# Antibody recognition of a Bifidobacterium PH domain-containing protein

The target is a PH domain-containing protein from Bifidobacterium: MAKRPQPAPDAIYTCDRFRNHAFGEVRLYRNRLETDITTTYLHRYKKTDVYQVSDLQGVTIKKRNVTWKRSALRSFTLPFKKAEDAQEFYNAVNSL

The starting antibody Fv, with its heavy and light chains each numbered sequentially, is: VH: QVQLQESGPGLVKPSQTLSLTCSFSGFSLSNLAMRVGWIRQPSGKGLEWLAYIYGNDFIRYNPSLKSRLTISKDTSKNQVSLKITSVTAADTAVYFCARVFITSFAYWGQGTLVTVSS VL: DIQMTQSTSSLSASVGDRVTITCRASQRISNRVAWYQQKPGKAVKLLIYYASTLQSGVPSRFSGSGSGTDYTLTISSLQQEDFATYFCQQGNGLPYTFGQGTKLEIK

Here is the predicted structure of the unmutated complex.
Amino acid sequence: MAKRPQPAPDAIYTCDRFRNHAFGEVRLYRNRLETDITTTYLHRYKKTDVYQVSDLQGVTIKKRNVTWKRSALRSFTLPFKKAEDAQEFYNAVNSL
Amino acid sequence: QVQLQESGPGLVKPSQTLSLTCSFSGFSLSNLAMRVGWIRQPSGKGLEWLAYIYGNDFIRYNPSLKSRLTISKDTSKNQVSLKITSVTAADTAVYFCARVFITSFAYWGQGTLVTVSS
Amino acid sequence: DIQMTQSTSSLSASVGDRVTITCRASQRISNRVAWYQQKPGKAVKLLIYYASTLQSGVPSRFSGSGSGTDYTLTISSLQQEDFATYFCQQGNGLPYTFGQGTKLEIK
Repeated sequence: MAKRPQPAPDAIYTCDRFRNHAFGEVRLYRNRLETDITTTYLHRYKKTDVYQVSDLQGVTIKKRNVTWKRSALRSFTLPFKKAEDAQEFYNAVNSL
Repeated sequence: QVQLQESGPGLVKPSQTLSLTCSFSGFSLSNLAMRVGWIRQPSGKGLEWLAYIYGNDFIRYNPSLKSRLTISKDTSKNQVSLKITSVTAADTAVYFCARVFITSFAYWGQGTLVTVSS
Repeated sequence: DIQMTQSTSSLSASVGDRVTITCRASQRISNRVAWYQQKPGKAVKLLIYYASTLQSGVPSRFSGSGSGTDYTLTISSLQQEDFATYFCQQGNGLPYTFGQGTKLEIK
């Protein structure tokens, strides 16, 4: 099993409070977003998906969900537990 | 280049409503993700967060004061306003507005003193 | 509410000294800590956010560290212009809360 990454000192936002148990910690940096993926079975760390910040343009928020497109036909949603956390992520991404 | 400036009445009598305006430049609340907040500091005391508002109208208040606070915005004027009802001497403080960055206050105004006195 | 405690209210030091100011949270706050400098008659300045990330335009002699409940601001070589009051602030939960402040006096 790969070990769970820790935030680097230059992280500007982190959150691990999601409604979907497939998500571990997300870590936002000025150049990239790291999204930890956990197994739905035991919530064990599986891998980290990395998005370049340039790929996060056009990010939208609806209530506790923040969404962006991965491709023309697929979108990706972070299902935050708290509306405040979603809004803070939305502010952070739009500050880059 | 981001600048914020508070304006307020200076002196308010007890039981009246305190009205504050934050005028800012270098950003706009037409960007729905931008956020402005209010913080106050009573003389010789610490800082107390009061409220914030986003360009998308998401609002949060400090629960200890929520029943007396109203925050609003005027996007076209680059202004955010705060009202505090039923003021007492405990509301005497310097009031700051600030642009919020994620969970911190990145740019602050100079502050405006409001004194509650009969 | 999450309480932030700065155990030292006032501190004297000389130019060139290494100064450390500590802040303790009443619960774990996931590095959501900011540090501010307040000088009389001046706008408050953000120094450090997210525990250790230096704000743009802030001199490199300022640094932040810590985790869990214990966080520190360090000034590696104190300068004359660093006379001020320093506050920590948590952003892990609402209401956002501040430490009581540490007044730093030069000499």

All structures and outcomes here are computed predictions, with no experimental confirmation.

## The heavy chain beside the target helix

The first trial makes heavy R35N, in CDR-H1. All told, the variant is predicted to bind more strongly than the start, and it becomes the working design, on which further trials build. Heavy Arg35 only grazes target Glu88 and Asn91, and the asparagine keeps a faint contact with Asn91. Elsewhere, light Arg32 gains salt bridges to target Asp85 and Glu88, while heavy Arg60 stops packing against target Glu84. Removing a long, charged side chain that contributes little may let its neighbors settle better.

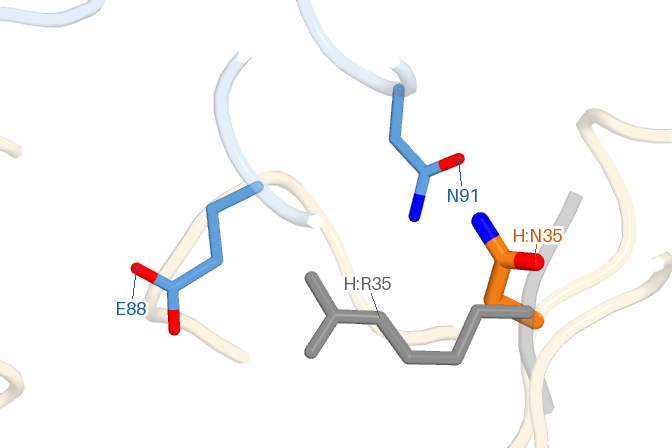
Heavy R35N beside target Glu88 and Asn91, with the old side chain gray, the new one orange and target residues blue. Only one of the repeated predictions is pictured each time, with dashes for its possible hydrogen bonds; the text follows the consensus of the predictions, so the two can differ.

Next comes heavy Y54R, in CDR-H2. Think of it as a large downgrade to predicted binding. Heavy Tyr54 lies against Gln87 and Asn91 of the target helix, whereas the arginine variant cannot be placed reliably on the target. The flat ring probably offers a packing surface that a flexible, charged chain cannot replace.

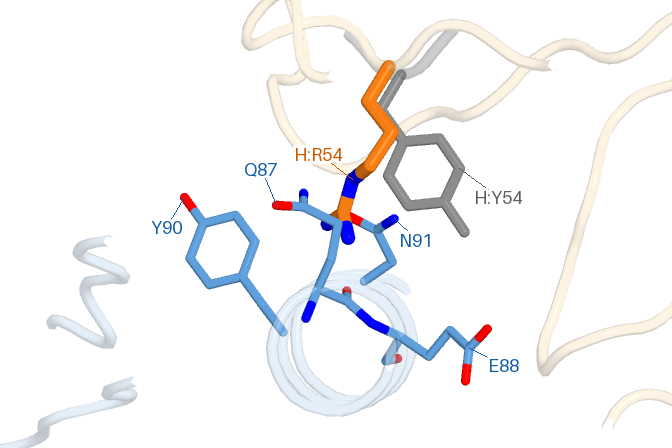
Heavy Y54R, laid onto the earlier design's pose, with target Gln87, Glu88, Tyr90 and Asn91.

## The light-chain loops and their heavy-chain neighbors

Carrying light Y50L, in CDR-L2, the modelled complex appears less stable than the working design. The tyrosine rests on target Thr14, and the leucine meets target Ile12 instead. Heavy Ile102 also loses its packing with target Tyr13 and Ala92, and light Arg32 its salt bridge to target Glu88, although heavy Tyr54 gains contact with that glutamate. A smaller aliphatic group seems a poor stand-in for the ring along this strand.

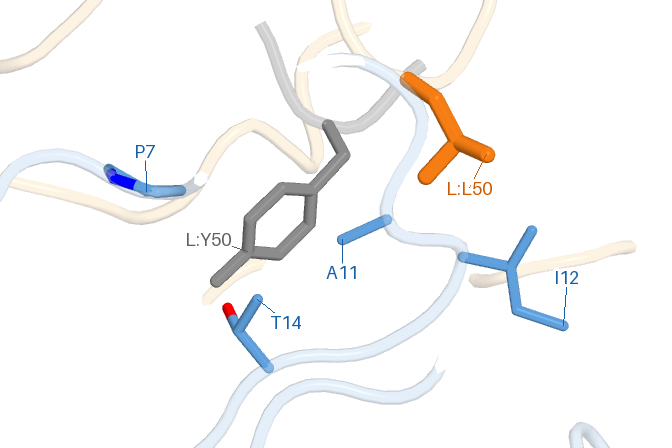
Light Y50L with target Pro7, Ala11, Ile12 and Thr14.

With light R28N, in CDR-L1, affinity is estimated to be close to that of the working design, which stays unchanged. Neither side chain holds a lasting contact with the target, which likely explains the indifference. Heavy Arg60 regains its packing against target Glu84, to no evident benefit.

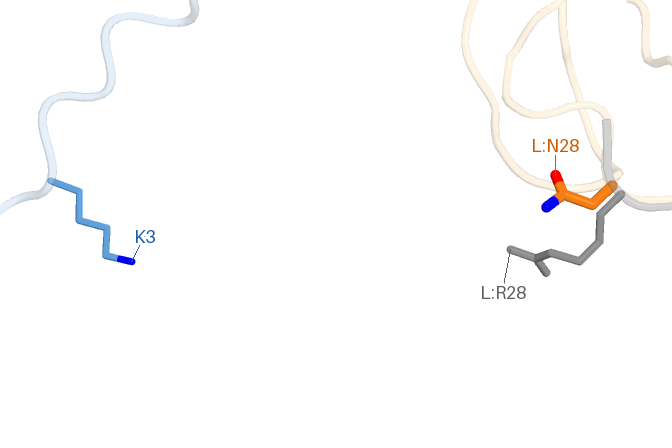
Light R28N with target Lys3.

The next trial places light Y96R in CDR-L3. All told, this variant is predicted to bind more weakly. The tyrosine's hydrogen bond to target Glu88 becomes a salt bridge, but the binder shifts its pose. Heavy Ala33 gains contacts on the helix, while heavy Phe58 comes away from target Glu84 and Gln87 and light Arg32 loses its bridge to target Asp85. The new charge pair apparently fails to repay the rearrangement.

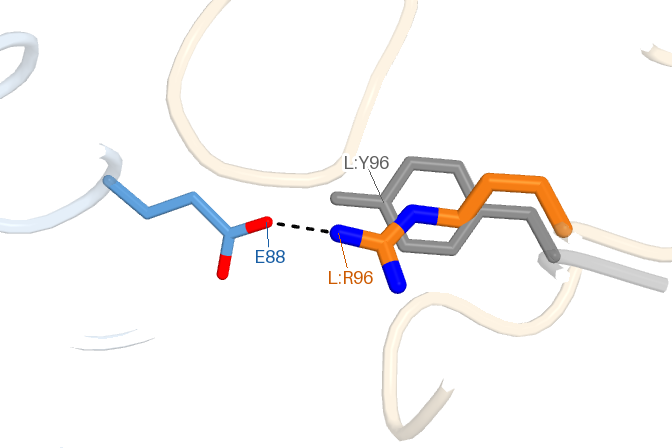
Light Y96R with target Glu88.

Heavy N35G, heavy I102L and light L94Y are tried together. Think of the set as a downgrade to predicted binding. In CDR-H3, heavy Leu102 keeps the isoleucine's contacts with target Ile12 and Ala92 but misses Tyr13. Heavy Gly35 gives up a faint touch on target Asn91, and light Tyr94 meets target Glu84 as the leucine does. Heavy Ala33 gains helix contacts, but light Tyr49 loses its hydrogen bond to target Arg30. A poorer fit at heavy 102 is plausible, though no substitution is isolated.

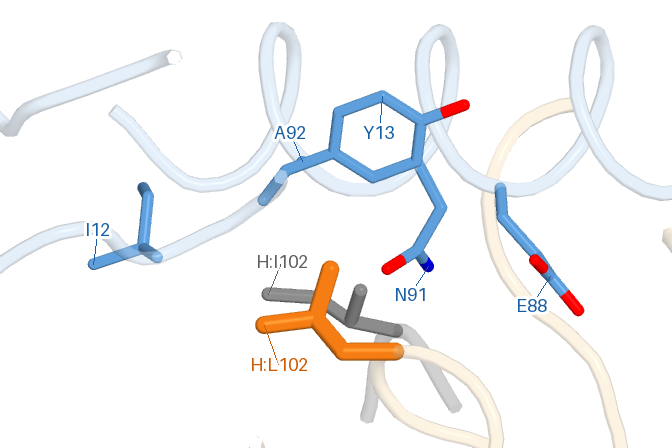
Heavy I102L among target Ile12, Tyr13, Glu88, Asn91 and Ala92.

Carrying light T53N, in CDR-L2, the modelled complex appears more stable, and the substitution joins the working design. Both side chains hydrogen-bond to the backbone of target Ala11, but the asparagine also packs against target Ile12. Its longer reach seems to add contact at the start of the strand while preserving the polar anchor.

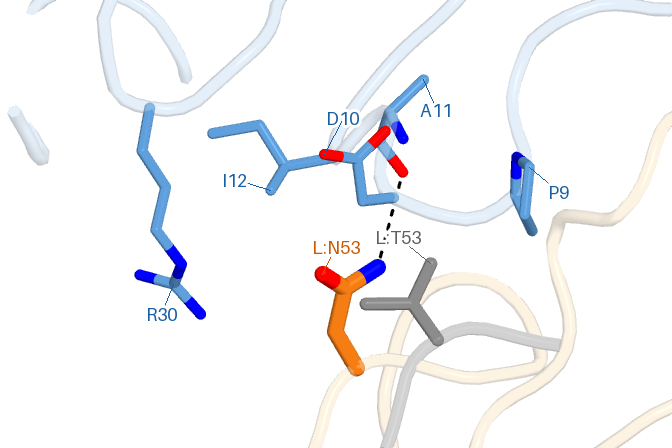
Light T53N with target Pro9, Asp10, Ala11, Ile12 and Arg30.

## Across the strand and the helix

Heavy L32M, heavy F101Q and light Y50D make up the next variant, whose affinity is estimated to be lower than that of the working design. Light Tyr50 at this stage covers target Ile12, Tyr13 and Thr14 and hydrogen-bonds to the backbone and side chain of Thr14. The aspartate merely brushes Ala11 and Ile12, and light Asn53 loses its bond to target Ala11. Heavy Met32 gains packing with target Tyr90, while heavy 101 stays marginal. Loss of the tyrosine is the likeliest cause, in keeping with light Y50L, but the other substitutions may contribute.

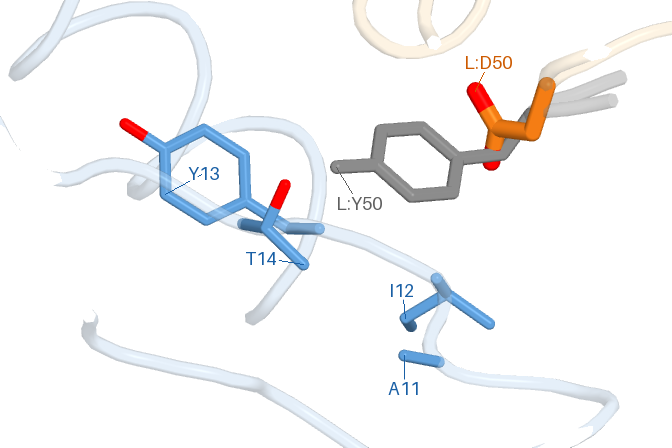
Light Y50D with target Ala11, Ile12, Tyr13 and Thr14.

Heavy F58R follows, in CDR-H2. All told, the variant is predicted to bind far more weakly. Heavy Phe58 spreads over target Ala83, Glu84 and Gln87, and with arginine there is no dependable pose to inspect. Despite the nearby acid, this patch seems to call for a ring against its methyl and methylene groups.

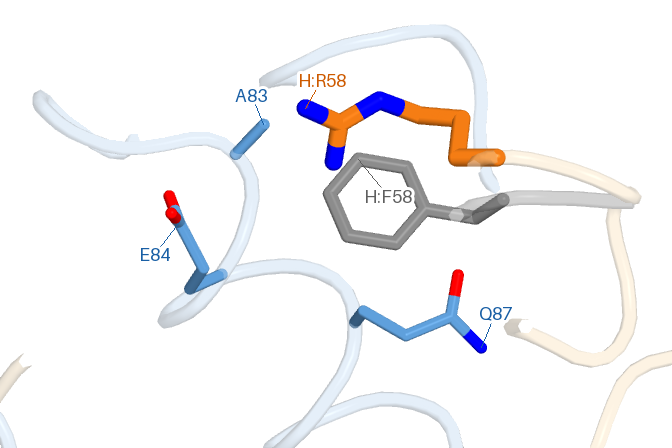
Heavy F58R with target Ala83, Glu84 and Gln87.

Another trial combines heavy F58Y, I102Q and T103F. Think of it as a large downgrade to predicted binding. Heavy Tyr58 retains only target Ala83. Heavy Gln102 keeps target Tyr13 and hydrogen-bonds to Glu88, but abandons Ile12 and Ala92. Heavy Phe103 reaches target Tyr13 and Asp85 as well as Glu88, while light Tyr96 loses its bond to that glutamate. Polarity at a hydrophobic site and added bulk next door could both be costly, and their shares cannot be separated.

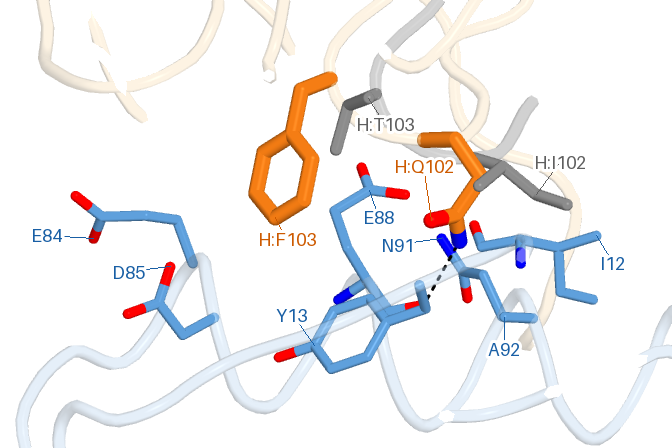
Heavy I102Q and T103F with target Ile12, Tyr13, Asp85, Glu88 and Ala92.

## Heavy CDR-H1 and the third loops

Carrying heavy L32E, heavy N35G and light L94I, the modelled complex appears more stable, and all three enter the working design. Heavy Glu32 lies against target Tyr90, where the leucine has no lasting contact. Heavy Gly35 gives up the hydrogen bond that the asparagine by now makes to target Asn91, and light Ile94 loosens the contact with target Glu84.

In return, heavy Asn31 hydrogen-bonds to target Asn94, and heavy Ala33 packs against target Tyr90 and bonds through its backbone to Asn91. CDR-H1 may therefore sit better on the helix, though no single substitution can claim the gain.

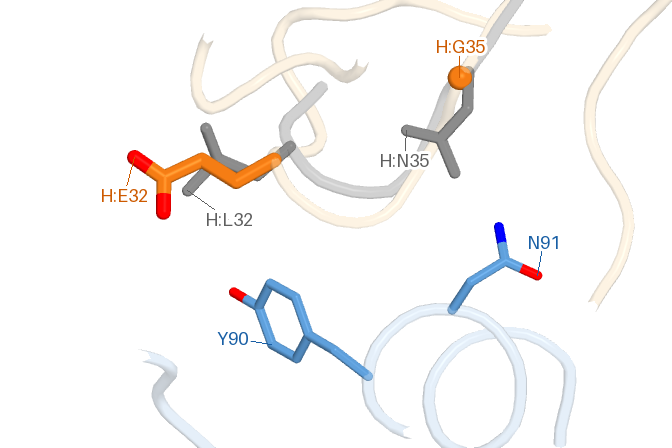
Heavy L32E and N35G with target Tyr90 and Asn91.

With heavy E32L, V100H and I102N, affinity is estimated to be far lower than that of the working design. Heavy Leu32 meets target Asn91 in place of Tyr90, and heavy 100 trades a faint contact with target Asn91 for one with Glu88. Heavy Asn102 keeps target Tyr13 and bonds to Thr14, but loses Ile12, Ala92 and the backbone bond to Asn91. This again suggests a need for hydrophobic packing at heavy 102, although other changes accompany it.

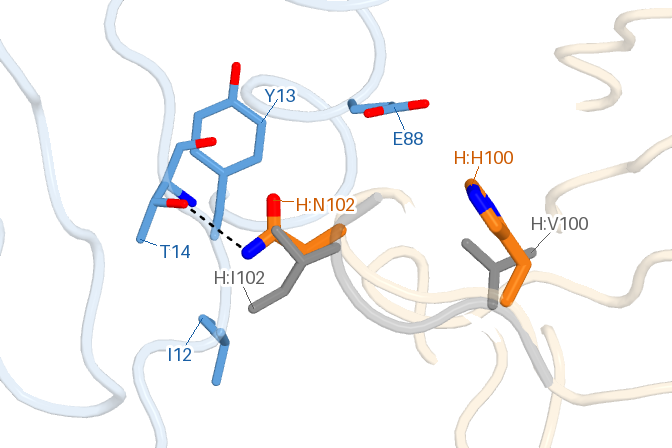
Heavy I102N and V100H, with the old binder laid onto the new pose, beside target Ile12, Tyr13, Thr14 and Glu88.

Light I94L restores the leucine in CDR-L3. All told, the variant is predicted to bind no differently, so the isoleucine stays. Leucine packs more fully against target Glu84 and light Arg32 gains a salt bridge to target Glu88, while heavy Arg60 loses its own packing with Glu84. The tie suggests that the earlier gain from the three substitutions comes from the heavy-chain pair.

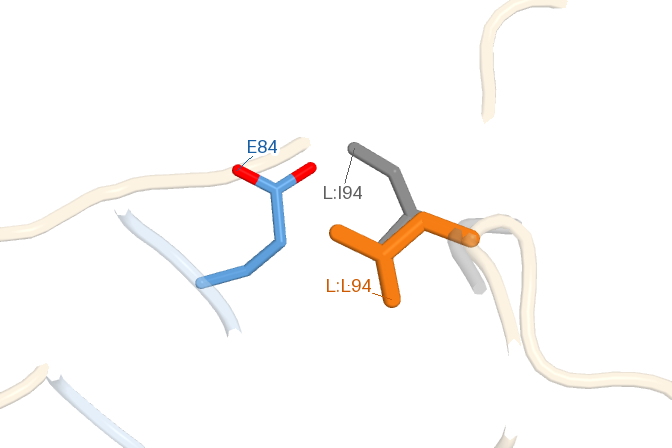
Light I94L with target Glu84.

Heavy N31Y alters CDR-H1. Think of it as neutral for predicted binding; it is not carried forward. The asparagine's hydrogen bond to target Asn94 disappears and the tyrosine finds no steady partner, but heavy Glu32 gains a hydrogen bond to target Tyr90. One bond may offset the other, or neither may matter much.

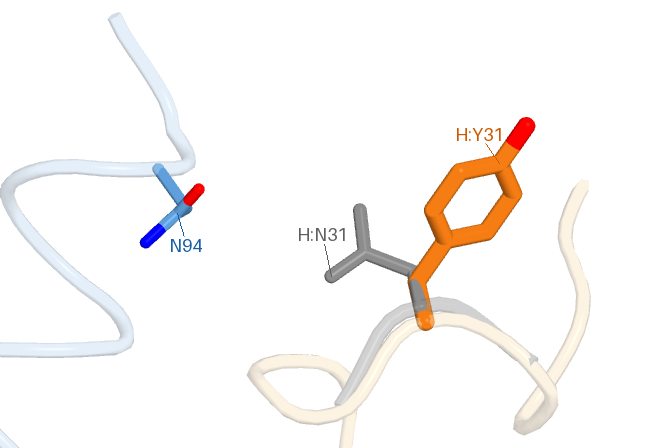
Heavy N31Y with target Asn94.

Carrying heavy A33G, light N53T and light G91E, the modelled complex appears far less stable than the working design. Heavy Gly33 loses the alanine's packing with target Tyr90 and Asn94 and its backbone bond to Asn91. Light Thr53 keeps none of the asparagine's contacts with target Asp10, Ala11 and Arg30, and light Tyr49 and Tyr50 lose hydrogen bonds too. Light Glu91 finds no partner and puts an acid where the glycine skims target Glu88, so repulsion may add to the damage. Any of the three could contribute.

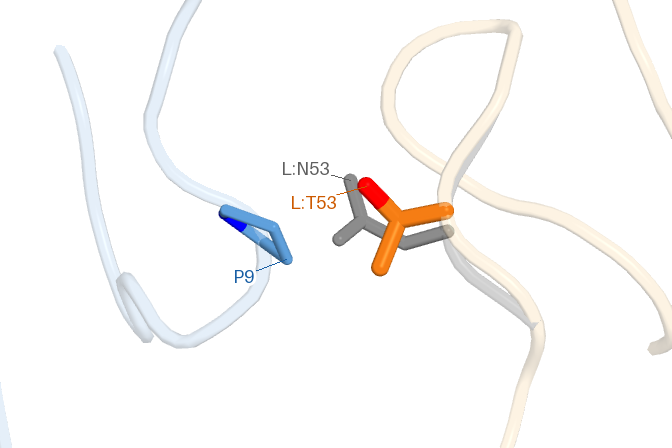
Light N53T, with the old binder laid onto the new pose, near target Pro9.

## Around target Thr14, and the flank of CDR-H2

With heavy F101L, light R32Q and light Y50I, affinity is estimated to be lower than that of the working design. Heavy Leu101 only brushes target Ser95, on which the phenylalanine rests. Light Gln32 keeps the bond to the backbone of target Thr14 and removes a positive charge near target Arg17. Light Ile50 holds only target Ile12, losing Tyr13 and all contact with Thr14. That loss fits the other replacements of light Tyr50, but it is not isolated here.

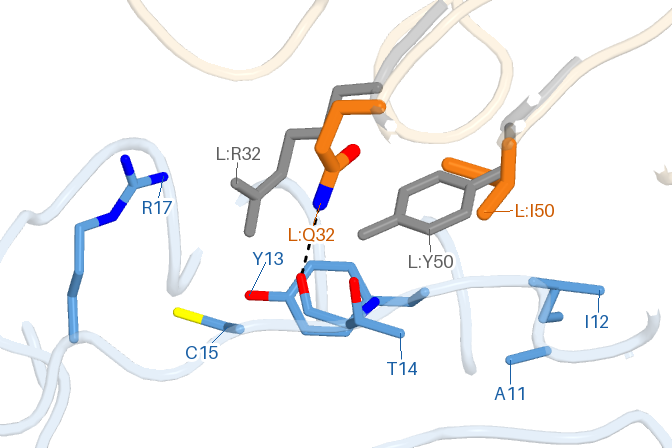
Light Y50I and R32Q with target Ile12, Tyr13, Thr14 and Arg17.

Light R32Y, in CDR-L1, is then tried alone. All told, the variant is predicted to bind more weakly. The tyrosine keeps the bond to the target Thr14 backbone, adds packing with Tyr13 and ends the like-charge pairing with Arg17, so its own contacts do not explain the result. The cost may lie nearby, where light Tyr50 loses its bond to the Thr14 backbone and light Asn53 its bond to target Arg30.

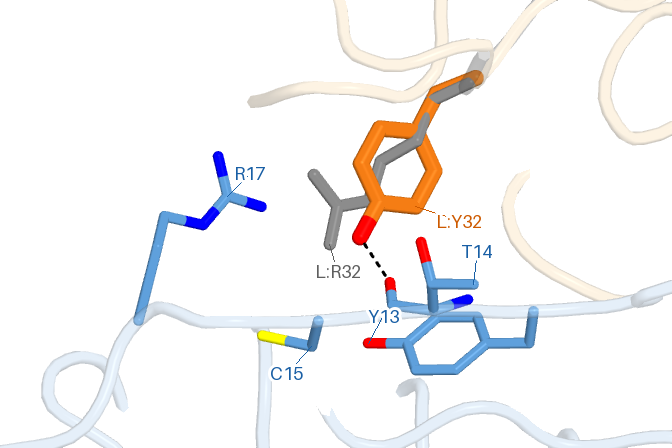
Light R32Y with target Tyr13, Thr14, Cys15 and Arg17.

Carrying heavy I59K, in CDR-H2, the modelled complex appears about as stable as the working design, which is retained. Neither residue engages the target steadily. Light Asn53 loses its bond to target Arg30 here too, which suggests that this bond alone is not decisive.

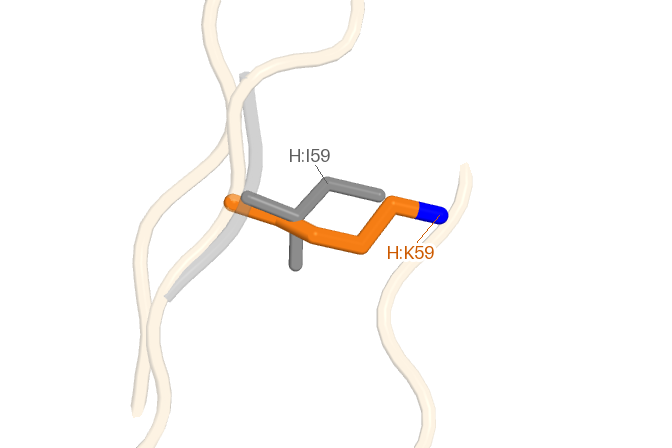
Heavy I59K, with no target residue close enough to be drawn.

## The whole interface

The best design of the series is the variant formed by heavy L32E, heavy N35G and light L94I. Relative to the start it carries heavy L32E and R35G with light T53N and L94I, and it is predicted, with a confidently modelled interface, to bind far more strongly.

Its sequence is: VH: QVQLQESGPGLVKPSQTLSLTCSFSGFSLSNEAMGVGWIRQPSGKGLEWLAYIYGNDFIRYNPSLKSRLTISKDTSKNQVSLKITSVTAADTAVYFCARVFITSFAYWGQGTLVTVSS VL: DIQMTQSTSSLSASVGDRVTITCRASQRISNRVAWYQQKPGKAVKLLIYYASNLQSGVPSRFSGSGSGTDYTLTISSLQQEDFATYFCQQGNGIPYTFGQGTKLEIK

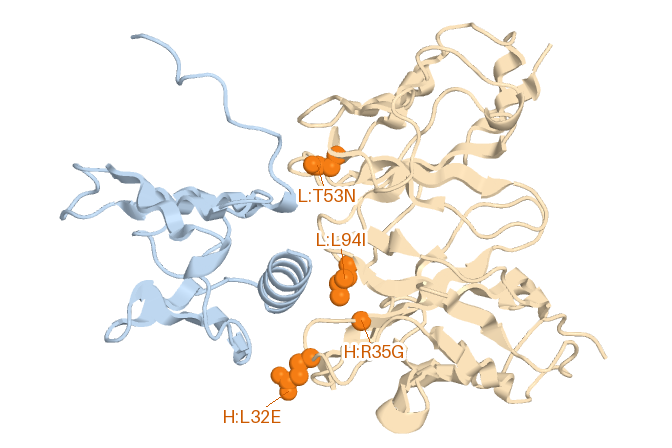
The final complex, with the target pale blue, the binder pale orange and side chains that differ from the start as orange spheres.

On the target helix, the predictions favor aromatic rings: heavy Phe58 over target Ala83, Glu84 and Gln87, and heavy Tyr54 over target Gln87 and Asn91. They favor a small, uncharged residue at heavy 35, in a loop that brings heavy Glu32 and Ala33 against target Tyr90. For target Glu88, they prefer the hydrogen bond of light Tyr96 to an arginine's salt bridge.

Along the target strand from Ile12 to Thr14, they favor light Tyr50, which both packs and hydrogen-bonds, supported by light Asn53 and Arg32. Hydrophobic heavy Ile102 spans strand and helix and appears worth keeping, though the evidence comes only from combined substitutions.

Light 28 and 94 and heavy 31 and 59 tolerate the single substitutions tried. The predictions argue against arginine at heavy 35, 54 or 58 or at light 96, against losing the ring at light 50 and, less certainly, against a polar residue at heavy 102. On this target, a new salt bridge or added contact is not expected to help if it unsettles the packing around it.